Nanobody mutations on the strand-and-helix face of a putative pre-16S rRNA nuclease

The chemical problem here is a mixed surface. The target offers a short strand edge with greasy side chains and exposed backbone, next to helices that carry more greasy residues, while arginines, a lysine and acidic residues sit around the rim. A binder has to cover the nonpolar part closely, satisfy the polar backbone and avoid putting the wrong charge at the edge. The target is a putative pre-16S rRNA nuclease from an unclassified Chloroflexota bacterium, and the binder is a nanobody.

Target sequence: MRFLCLDLGRKRIGVAMSDETRLIATPIGTIQVRNQEQVFQEIVRLVETHQAVRLILGLPLRLNGQEGIESNRARTFAADLENYLSIPIDFMDERLTSVEAERIMLEAGVKRNKRRAKIDATAAALILQAYLDAERHSLKG

Starting nanobody: QVQLVETGGGLVQPGGSLRLSCTASGFTSDIFQMTWYRQAPGKQRELVAVIYVAVGYTNYTDSVRGRFTISRDNTKNMVYLQMNSLKPEDTAVYYCNVNNSPSWGQGTQVTVSS

The predicted pose of the binder on its target:
């Protein structure tokens, strides 16, 4: 059973999907944001098309772990989205994944907003991979 | 048609090294991710290493971490697996994959034995 993951952005939402055995997360693309209804309908379509059983949202906490404007937006987004979905929504702390991804991009010479947009799907996959790894260790532990 | 060709396998003594290569062709979409898997006789295929190509992030299964290195040629659709300090338990057919596709190559046999 597959998990879907979103990395929320104002203009684009990164999308990633797990394999059937939830071993590896793979980037699959982006959703262009025009309005919330359009975004929710595209998410519903992805859930149905891929038979996803759980949706993971990145939670962009501040480096000190406190909630901020961006994490509050994610929680509001999730609350509104729940009305459209029959699968549970769960959160993943982006700090562990997002910090590493940004550090790698800076060292690789990523310089522009277009480069950041190209990596939105990859960021979603790194968030999802961290979630999958944490869940596997918990089940074994 | 998507095609994956793995090369570089062989017979090597424990402690030895091998470098595997994979050429991917026939893809019409962007490549986001390249992986190495392996399958020992009578076992399920298992993940070995992954690279997320847009950011160069790599990860490994615990049993190979520190011994194996995944890399790619940025100008080609090629991925490599440098295998050092090889052990008998690394004996398997090694397969590459792109974007977790259902398409698979024939793989390349790696045998670690005295």
């Amino acid at each position: 059973m597959r998990f879907l993951c979103l990395d929320l952005g104002r203009k684009r939402i990164g999308v990633a999907m797990s394999d059937e055995t939830r071993l590896i997360a793979t980037p699959i693309g982006t959703i262009q944001v025009r309005n919330q209804e359009q975004v929710f309908q595209e998410i519903v379509r992805l859930v149905e098309t891929h038979q996803a059983v759980r949706l993971i949202l990145g939670l962009p906490l501040r480096l000190n772990g406190q909630e901020g404007i961006e994490s509050n937006r994610a929680r509001t987004f999730a609350a509104d989205l729940e009305n459209y979905l029959s699968i549970p929504i769960d959160f993943m702390d982006e700090r562990l994944t997002s910090v590493e991804a940004e550090r790698i991009m800076l060292e690789a010479g990523v310089k522009r907003n277009k480069r950041r947009a190209k990596i939105d799907a990859t960021a979603a996959a790194l968030i999802l991979q961290a979630y999958l790894d944490a869940e596997r260790h918990s089940l074994k532990g | 048609q998507v095609q994956l060709v793995e090369t570089g396998g062989g017979l090597v003594q424990p402690g030895g090294s091998l470098r595997l290569s994979c050429t991917a062709s026939g893809f019409t979409s962007d490549i986001f991710q390249m992986t190495w898997y392996r399958q020992a006789p009578g076992k399920q295929r298992e993940l070995v290493a992954v690279i997320y190509v847009a950011v160069g992030y790599t990860n490994y299964t615990d049993s190979v971490r520190g011994r194996f290195t995944i890399s790619r040629d940025n100008t080609k659709n090629m991925v490599y697996l440098q295998m050092n300090s090889l052990k008998p338990e690394d004996t398997a057919v090694y397969y590459c994959n792109v974007n977790n596709s259902p398409s698979w190559g024939q793989g390349t046999q790696v045998t670690v034995s005295s």

Numbering runs sequentially along each chain, so it is not a standard antibody scheme. Structures and outcomes alike are computed, and no binding has been tested in the laboratory.

In the starting model, the target's strand residues Ile24 to Pro27 meet the binder's Phe32 and Gln33 (CDR1), Leu47 (framework), Val50 and Tyr52 (CDR2) and Asn100 (CDR3). The target's helices meet Tyr52, Val55 and Tyr57 of CDR2. The starting design is the first template. A set of mutations joins the template only if it outperforms it in silico.

Trial 1 combines Y52Q, V55Y and G56F, all in CDR2. The set is computed to be strongly unfavorable, so the template stays. Tyr52 hydrogen-bonds to the backbone of the target's Ala25 and covers Pro27, Thr122, Ala125 and Leu126; Val55 touches Ile119, and Gly56 has no steady contact. With the changes, the model no longer places the binder reliably. A likely factor is that Gln52 lacks the aromatic ring that covers this greasy patch.

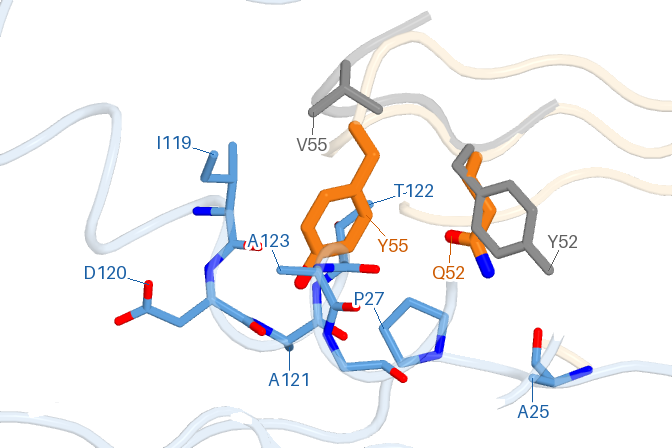
Y52Q and V55Y laid onto the earlier design's pose, with the old side chains gray, the new ones orange and target residues including Pro27, Ile119 and Thr122 blue. The close-ups each come from a single predicted structure, whose polar contacts are dashed; some don't hold up in repeat predictions, and the text doesn't count them.

Trial 2 carries T35Y in CDR1 with N99Y and N100L in CDR3. It underperforms the template in silico by a wide margin and is dropped. Thr35 is only marginally in contact with the target's Ile24, and Asn99 likewise with Thr26, while Asn100 rests against Thr26. No dependable placement survives the changes. Three larger or greasier side chains may be too much bulk for this area, though the model does not show which one matters.

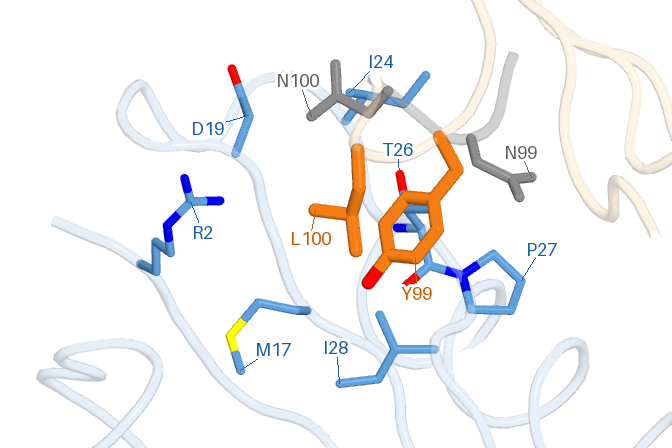
N99Y and N100L laid onto the earlier design's pose, with the target's Arg2, Ile24 and Thr26 among the residues drawn.

Trial 3 tests A54L in CDR2 together with N99D and N100R in CDR3. The combination is expected to reduce affinity greatly, and the template is unchanged. Ala54 makes slight contact with the target's Ile119 and Thr122, and the two asparagines sit by Thr26. The new contacts cannot be read, because the predicted pose is lost. One possible problem is Arg100, a positive charge introduced in the neighborhood of the target's Arg2.

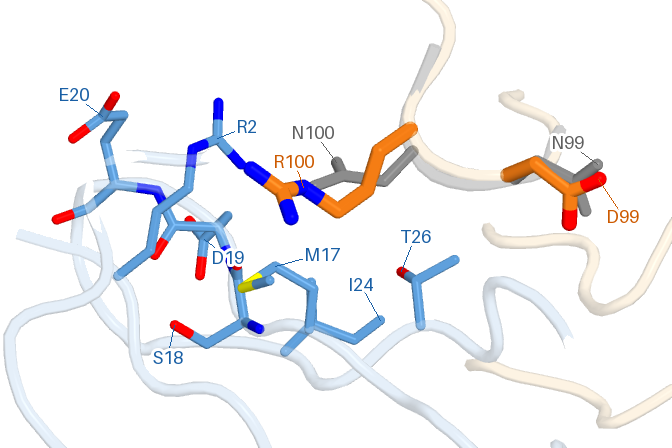
N99D and N100R laid onto the earlier design's pose, near the target's Arg2, Asp19 and Thr26.

Trial 4 brings in F32G and T35D in CDR1 and V55P in CDR2. The modelled interface deteriorates severely, and the template is kept. Phe32 had covered the target's Pro27, Thr35 had grazed Ile24 and Val55 had sat on Ile119. None of these contacts can be traced in the variant, which has no trustworthy pose. Gly32 has no side chain with which to cover Pro27, a plausible part of the loss.

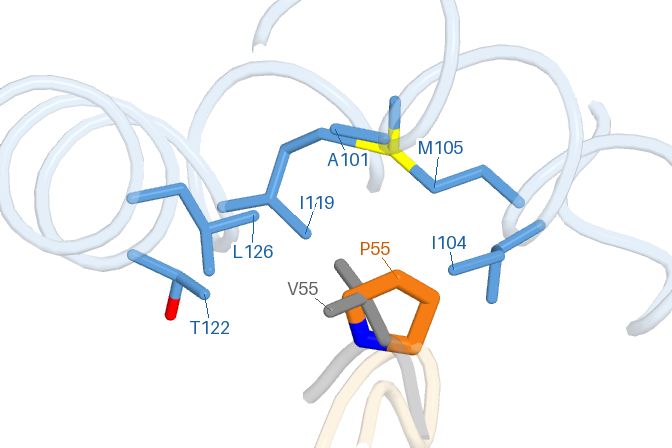
V55P laid onto the earlier design's pose, with the target's Ile104, Ile119 and Thr122 among the residues drawn.

Trial 5 pairs F32L in CDR1 with A54S and Y57D in CDR2. This set is computed to be highly unfavorable, and the template carries on as before. Phe32 covers the target's Pro27, Ala54 lies at the margin of Ile119 and Thr122, and Tyr57 packs against Glu100, Ile104 and Leu126. The variant settles into no reliable arrangement. Asp57 is the easiest change to fault, since it would put a negative charge near Glu100 and two greasy residues.

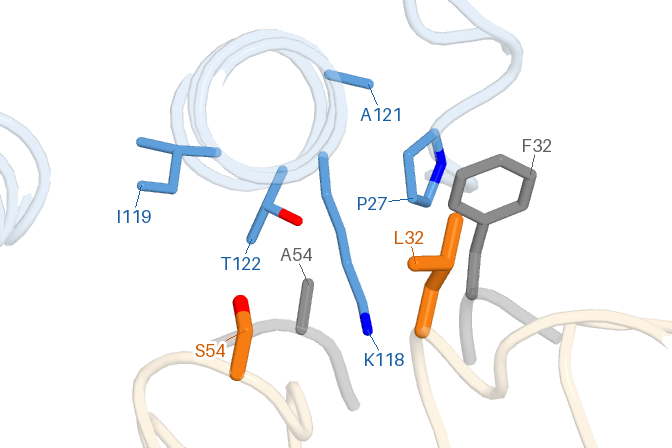
F32L and A54S beside the target's Pro27, Lys118, Ile119 and Thr122.

Trial 6 joins F32W in CDR1 to A54W and G56M in CDR2. In silico it falls far short of the template, which remains in place. The positions begin with Phe32 on the target's Pro27, Ala54 lightly near Ile119 and Thr122, and Gly56 free of steady contact. Afterward the binder's position is uncertain. Aromatic character at 32 is preserved, so added bulk, especially at the formerly small residue 54, is a reasonable suspect.

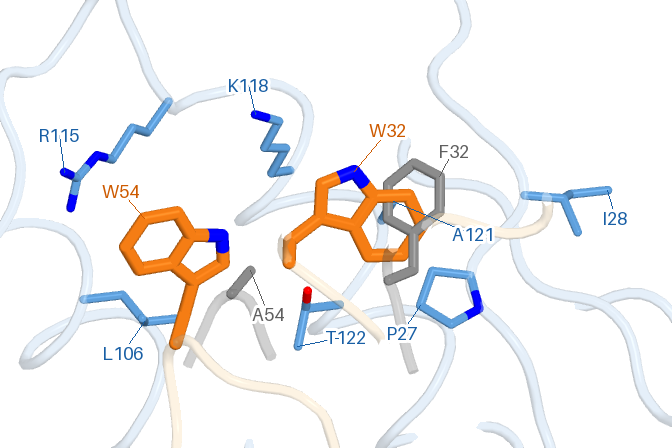
F32W and A54W near the target's Pro27, Arg115, Lys118 and Thr122.

Trial 7 puts F32L in CDR1, V55D in CDR2 and N99R in CDR3. The set is expected to reduce affinity markedly, leaving the template alone. Phe32 and Val55 had contacted the target's Pro27 and Ile119, and Asn99 had come close to Thr26. The model offers no firm replacement contacts. Asp55 exchanges a greasy side chain for a charged one beside Ile119, which probably contributes.

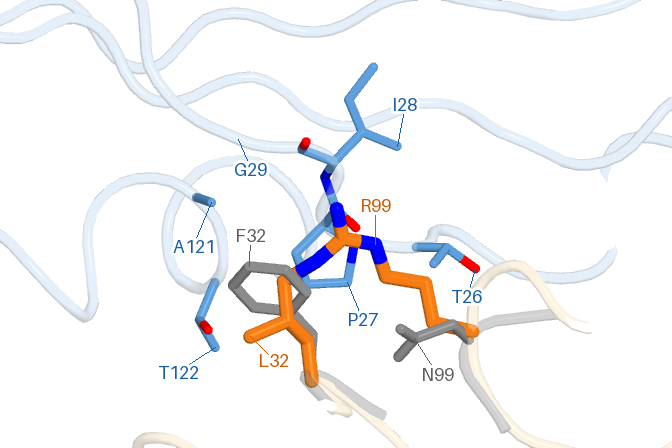
F32L and N99R laid onto the earlier design's pose, with the target's Thr26, Pro27 and Ala121 among the residues drawn.

Trial 8 makes A54E in CDR2 and N100F in CDR3. The pair is computed to be very unfavorable, and the template does not move. Ala54 has a faint contact with the target's Ile119 and Thr122; Asn100 leans on Thr26. Neither can be followed into the variant, whose pose is not dependable. Glu54 does have target arginines and Lys118 nearby, but any attraction to them evidently does not rescue the pair, and the contacts do not say why.

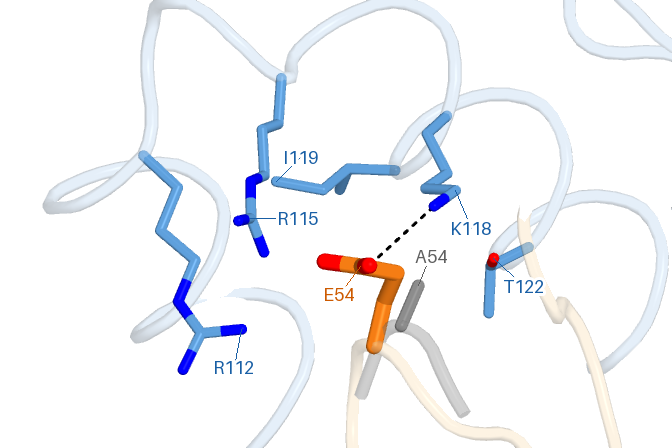
A54E among the target's Arg112, Arg115, Lys118, Ile119 and Thr122.

Trial 9 changes Y52N in CDR2 and N100D in CDR3. It underperforms in silico by a large amount, and the template persists. Tyr52 supplies a hydrogen bond to the backbone of the target's Ala25 and broad cover over Pro27, Thr122, Ala125 and Leu126, while Asn100 touches Thr26. The resulting pose is unreliable. Asn52 is polar but much smaller than Tyr, so lost greasy cover is a fair inference; the effect of Asp100 cannot be separated.

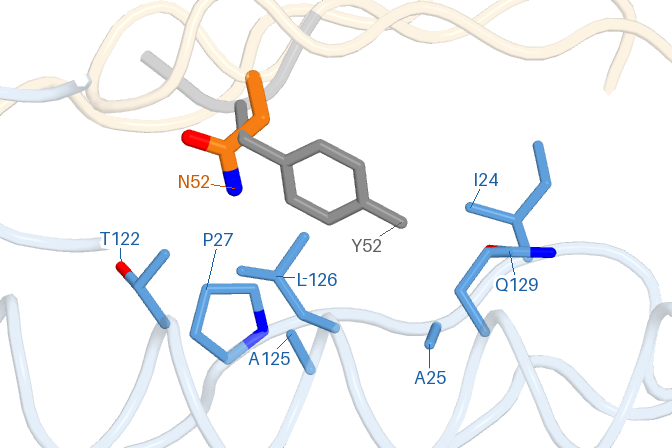
Y52N beside the target's Ala25, Pro27, Thr122 and Leu126.

Trial 10 has Q33T in CDR1 and N100D in CDR3. The pair is computed to be favorable, and both mutations enter the template. Gln33 had packed on the target's Ile24 and Thr26, with hydrogen bonds to Thr26 and to the backbone of Ala25; Thr33 instead packs on Thr26 and Pro27. Asp100 forms a salt bridge with Arg2, a natural match of opposite charges. The pose also shifts: Phe32 gains Gly29 and Ala117, Leu47 gains Asp19, Val55 loses Ile119 and Tyr57 loses Glu100. The improvement belongs to the pair.

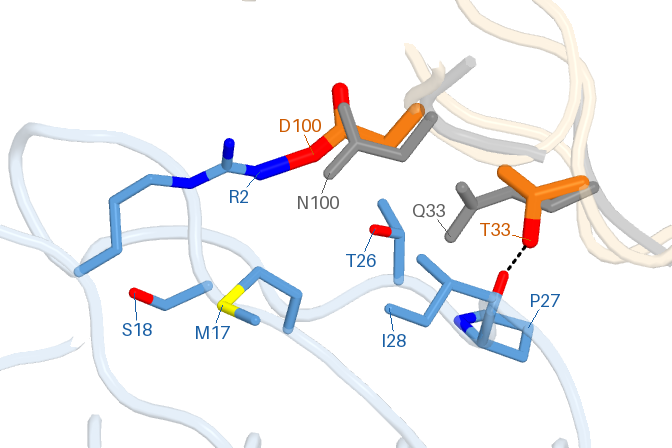
Q33T and N100D, with the old binder laid onto the new pose, near the target's Arg2, Thr26 and Pro27.

Trial 11 applies V50E and Y52D in CDR2 with D100T in CDR3. The modelled interface deteriorates drastically, so the template from trial 10 stands. There, Val50 packs on the target's Ile24 and Thr26, Tyr52 holds the Ala25 backbone and the greasy patch around it, and Asp100 pairs with Arg2. The variant has no settled pose. Acidic side chains at 50 and 52 suit greasy surroundings poorly, and Thr100 cannot keep the salt bridge.

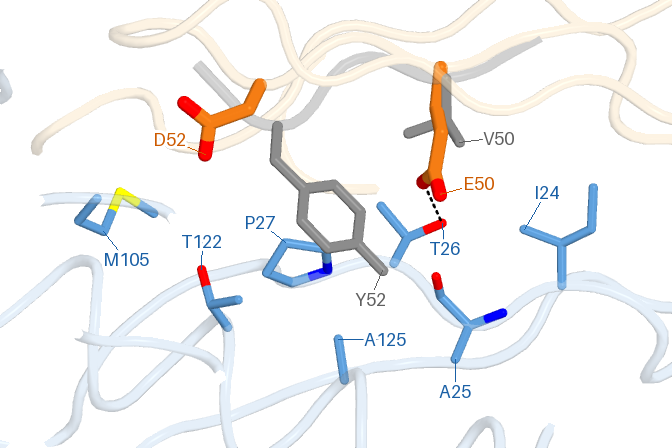
Y52D and V50E near the target's Ile24, Ala25, Thr26 and Pro27.

Trial 12 uses F32L in CDR1 and A54V in CDR2. It is computed to be unfavorable, though the pose remains readable, and the template is retained. Phe32 spans the target's Pro27, Ile28, Gly29, Thr30, Ala117, Lys118 and Ala121; Leu32 keeps only Pro27, Ile28 and Lys118. Val54 still packs on Lys118 but lacks the backbone hydrogen bond that Ala54 makes to Arg115. The smaller contact area of Leu32 may account for some of the decline.

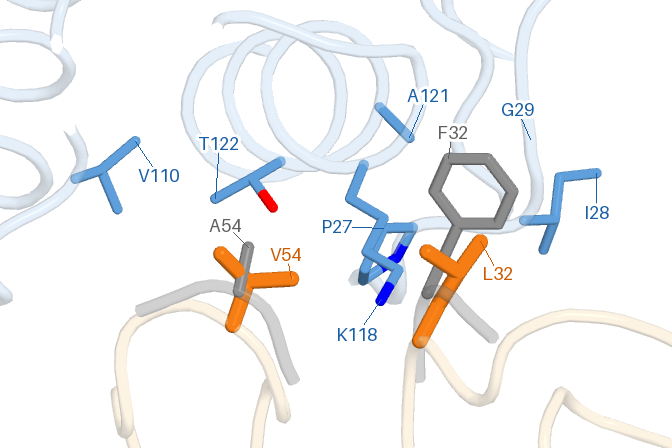
F32L and A54V near the target's Pro27, Ile28, Lys118 and Ala121.

Trial 13 consists of F32Y in CDR1, V53L in CDR2 and D100N in CDR3. The set is expected to reduce affinity, and the template is not replaced. Tyr32 keeps most of Phe32's contacts but not the target's Ala117, and Leu53 loses Val53's slight touch on Lys118. Asn100 gains a hydrogen bond to Thr26 and a backbone one to His50, and Tyr52 now also reaches Thr26. Even so, uncharged Asn100 gives up the salt bridge with Arg2, a likely cost.

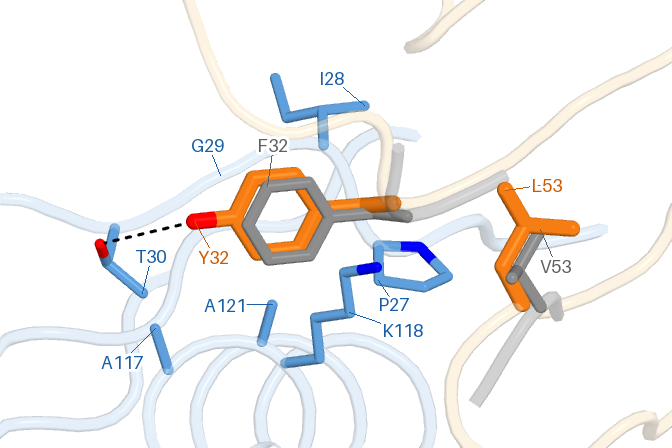
F32Y and V53L near the target's Pro27, Gly29, Ala117 and Lys118.

Trial 14 holds I31M in CDR1 and Y52L in CDR2. In silico the pair does far worse than the template, which is kept. Ile31 has just a passing contact with the target's Lys118, while Tyr52 bonds to the Ala25 backbone and covers Pro27, Thr122, Ala125 and Leu126. The binder cannot be placed with confidence afterward. Leu52 is greasy but has no polar group to bond to that backbone, which may be why grease alone is not enough.

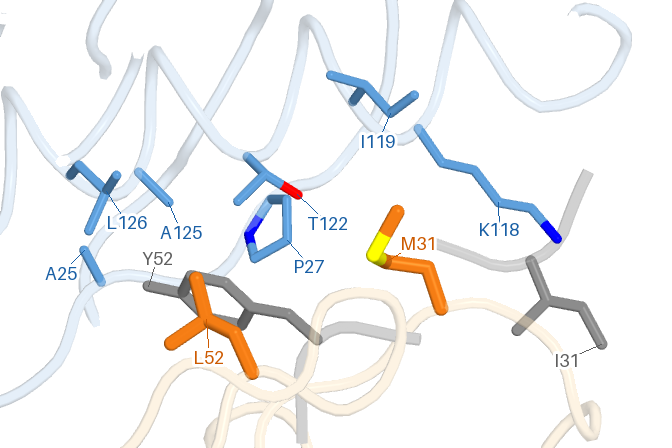
Y52L and I31M near the target's Ala25, Pro27, Lys118 and Leu126.

Trial 15 features T33M in CDR1 and D100F in CDR3. This is computed to be strongly unfavorable, and the template holds. Thr33 packs on the target's Thr26 and Pro27, and Asp100 pairs with Arg2. The variant's pose is too uncertain to show what replaces them. Phe100 has no charge to offer Arg2, so losing the salt bridge is a sensible partial explanation; Met33 may add to the trouble.

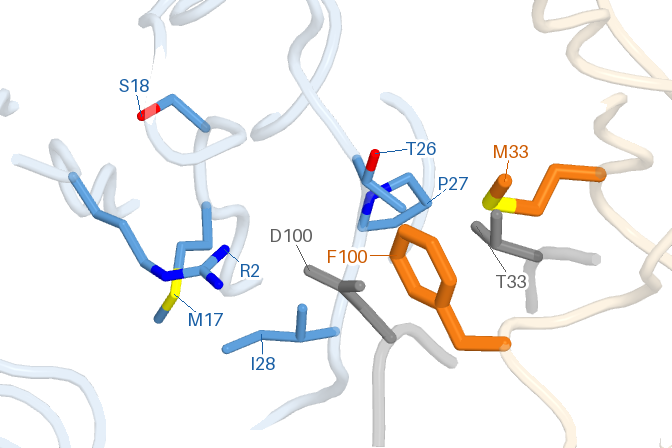
D100F and T33M near the target's Arg2, Thr26 and Pro27.

Trial 16 sets F32M in CDR1 beside A54V in CDR2. The modelled interface deteriorates sharply, and the template is untouched. Met32 retains only the target's Lys118 from Phe32's wide set of contacts. Val54 packs on Val110 and Lys118, without Ala54's backbone hydrogen bond to Arg115. Trial 12 has the same Val54, so the comparison isolates residue 32: Leu is predicted to serve better than Met there, plausibly because it keeps cover on Pro27 and Ile28.

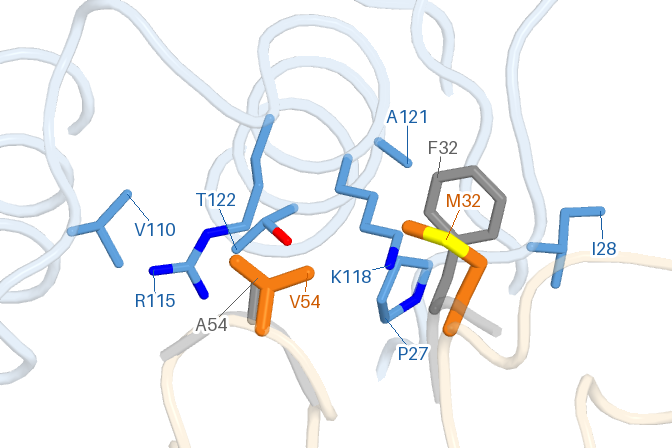
F32M and A54V near the target's Pro27, Ile28, Arg115 and Lys118.

Trial 17 unites F32L and T33A in CDR1 with A54V in CDR2. The set is expected to enhance affinity greatly, and all three mutations enter the template. Leu32 packs on the target's Pro27, Ile28, Gly29 and Ala121. Ala33 keeps Pro27 but drops Thr26, which Val50 also loses, and Val54 lightly touches Ala108, Val110, Lys118, Ile119 and Thr122. Trial 12 lacked only T33A, so that mutation makes the difference in this context. A small, nonpolar residue may simply suit Pro27 better; the contact list alone does not explain so large a gain.

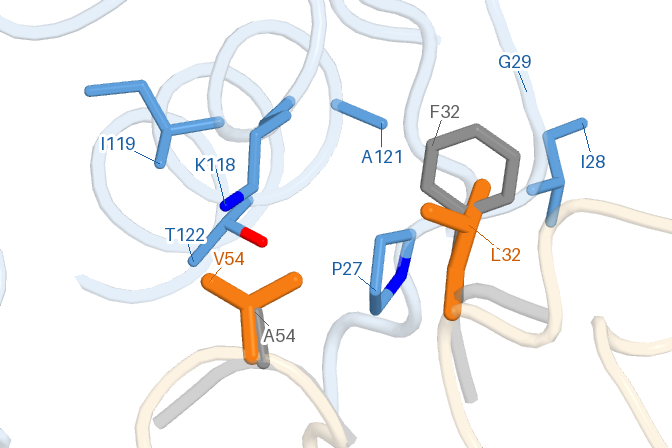
F32L and A54V near the target's Pro27, Ile28, Ile119 and Ala121.

Trial 18 takes L32Y in CDR1 and N59F in CDR2. It underperforms the new template in silico by a wide margin and is not carried forward. Tyr32 keeps all of Leu32's contacts and adds the target's Thr30. Phe59 still packs on Ile24 but replaces Asn59's hydrogen bond to Gln129 with packing, and Tyr52 loses Leu126. The lost polar partnership at 59 is one plausible reason, though the two mutations are not separated.

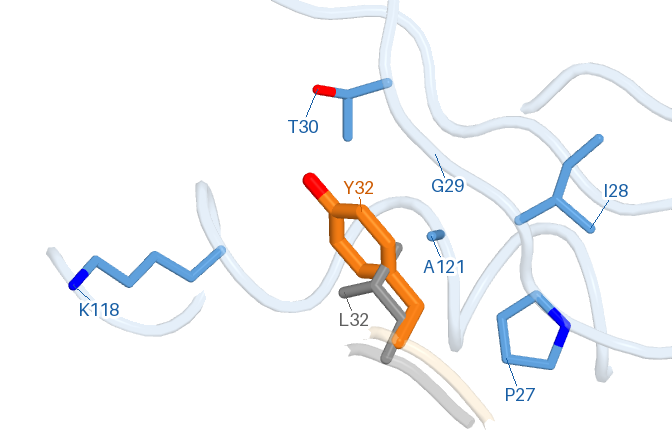
L32Y near the target's Pro27, Gly29, Thr30 and Ala121.

The best design overall is therefore the one from trial 17, which is predicted to be far better than the start. It carries F32L, Q33A, A54V and N100D.

Final nanobody: QVQLVETGGGLVQPGGSLRLSCTASGFTSDILAMTWYRQAPGKQRELVAVIYVVVGYTNYTDSVRGRFTISRDNTKNMVYLQMNSLKPEDTAVYYCNVNDSPSWGQGTQVTVSS

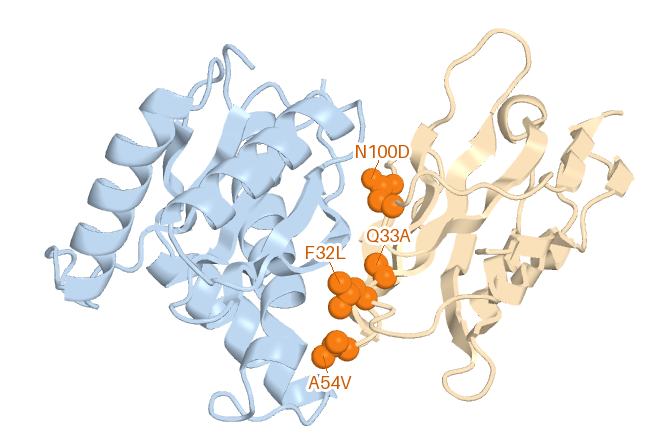
The whole final complex, with the target pale blue, the binder pale orange and the side chains that differ from the start shown as orange spheres.

What does this target want from a binder? The predictions favor a greasy CDR1 tip against Pro27 and Ile28. Leu32 serves best next to Ala33, yet underperforms with Thr33, so these neighbors should be chosen together. At 33, small and nonpolar is favored, while Met appears only in a losing pair.

Tyr52 looks like the central residue: it combines a hydrogen bond to the Ala25 backbone with cover over Pro27, Ala125 and Leu126. Gln, Asn, Asp and Leu there all sit in losing sets, though never alone. Val50 on Ile24, and Val55 on Ile104, Ala108 and Thr122, call for modest greasy side chains; acids at either position appear only in losing sets. Val54 is tolerated in the best design, whereas Trp and Glu there come with lost poses. Tyr57 packs on Ile104, and Asn59 adds a hydrogen bond to Gln129 that seems worth keeping.

At the rim, charge should be complementary. Asp100 faces Arg2 and Asp62 faces Arg136, both as salt bridges. Replacing Asp100 with Asn, Thr or Phe coincides with worse predictions each time, always alongside other mutations. The binder's Arg65 lies near Arg136 with the same charge, a possible weakness that no trial examines. The predictions advise against acids in the greasy center, against stripping the side chain from 32, and against giving up the acid that meets Arg2.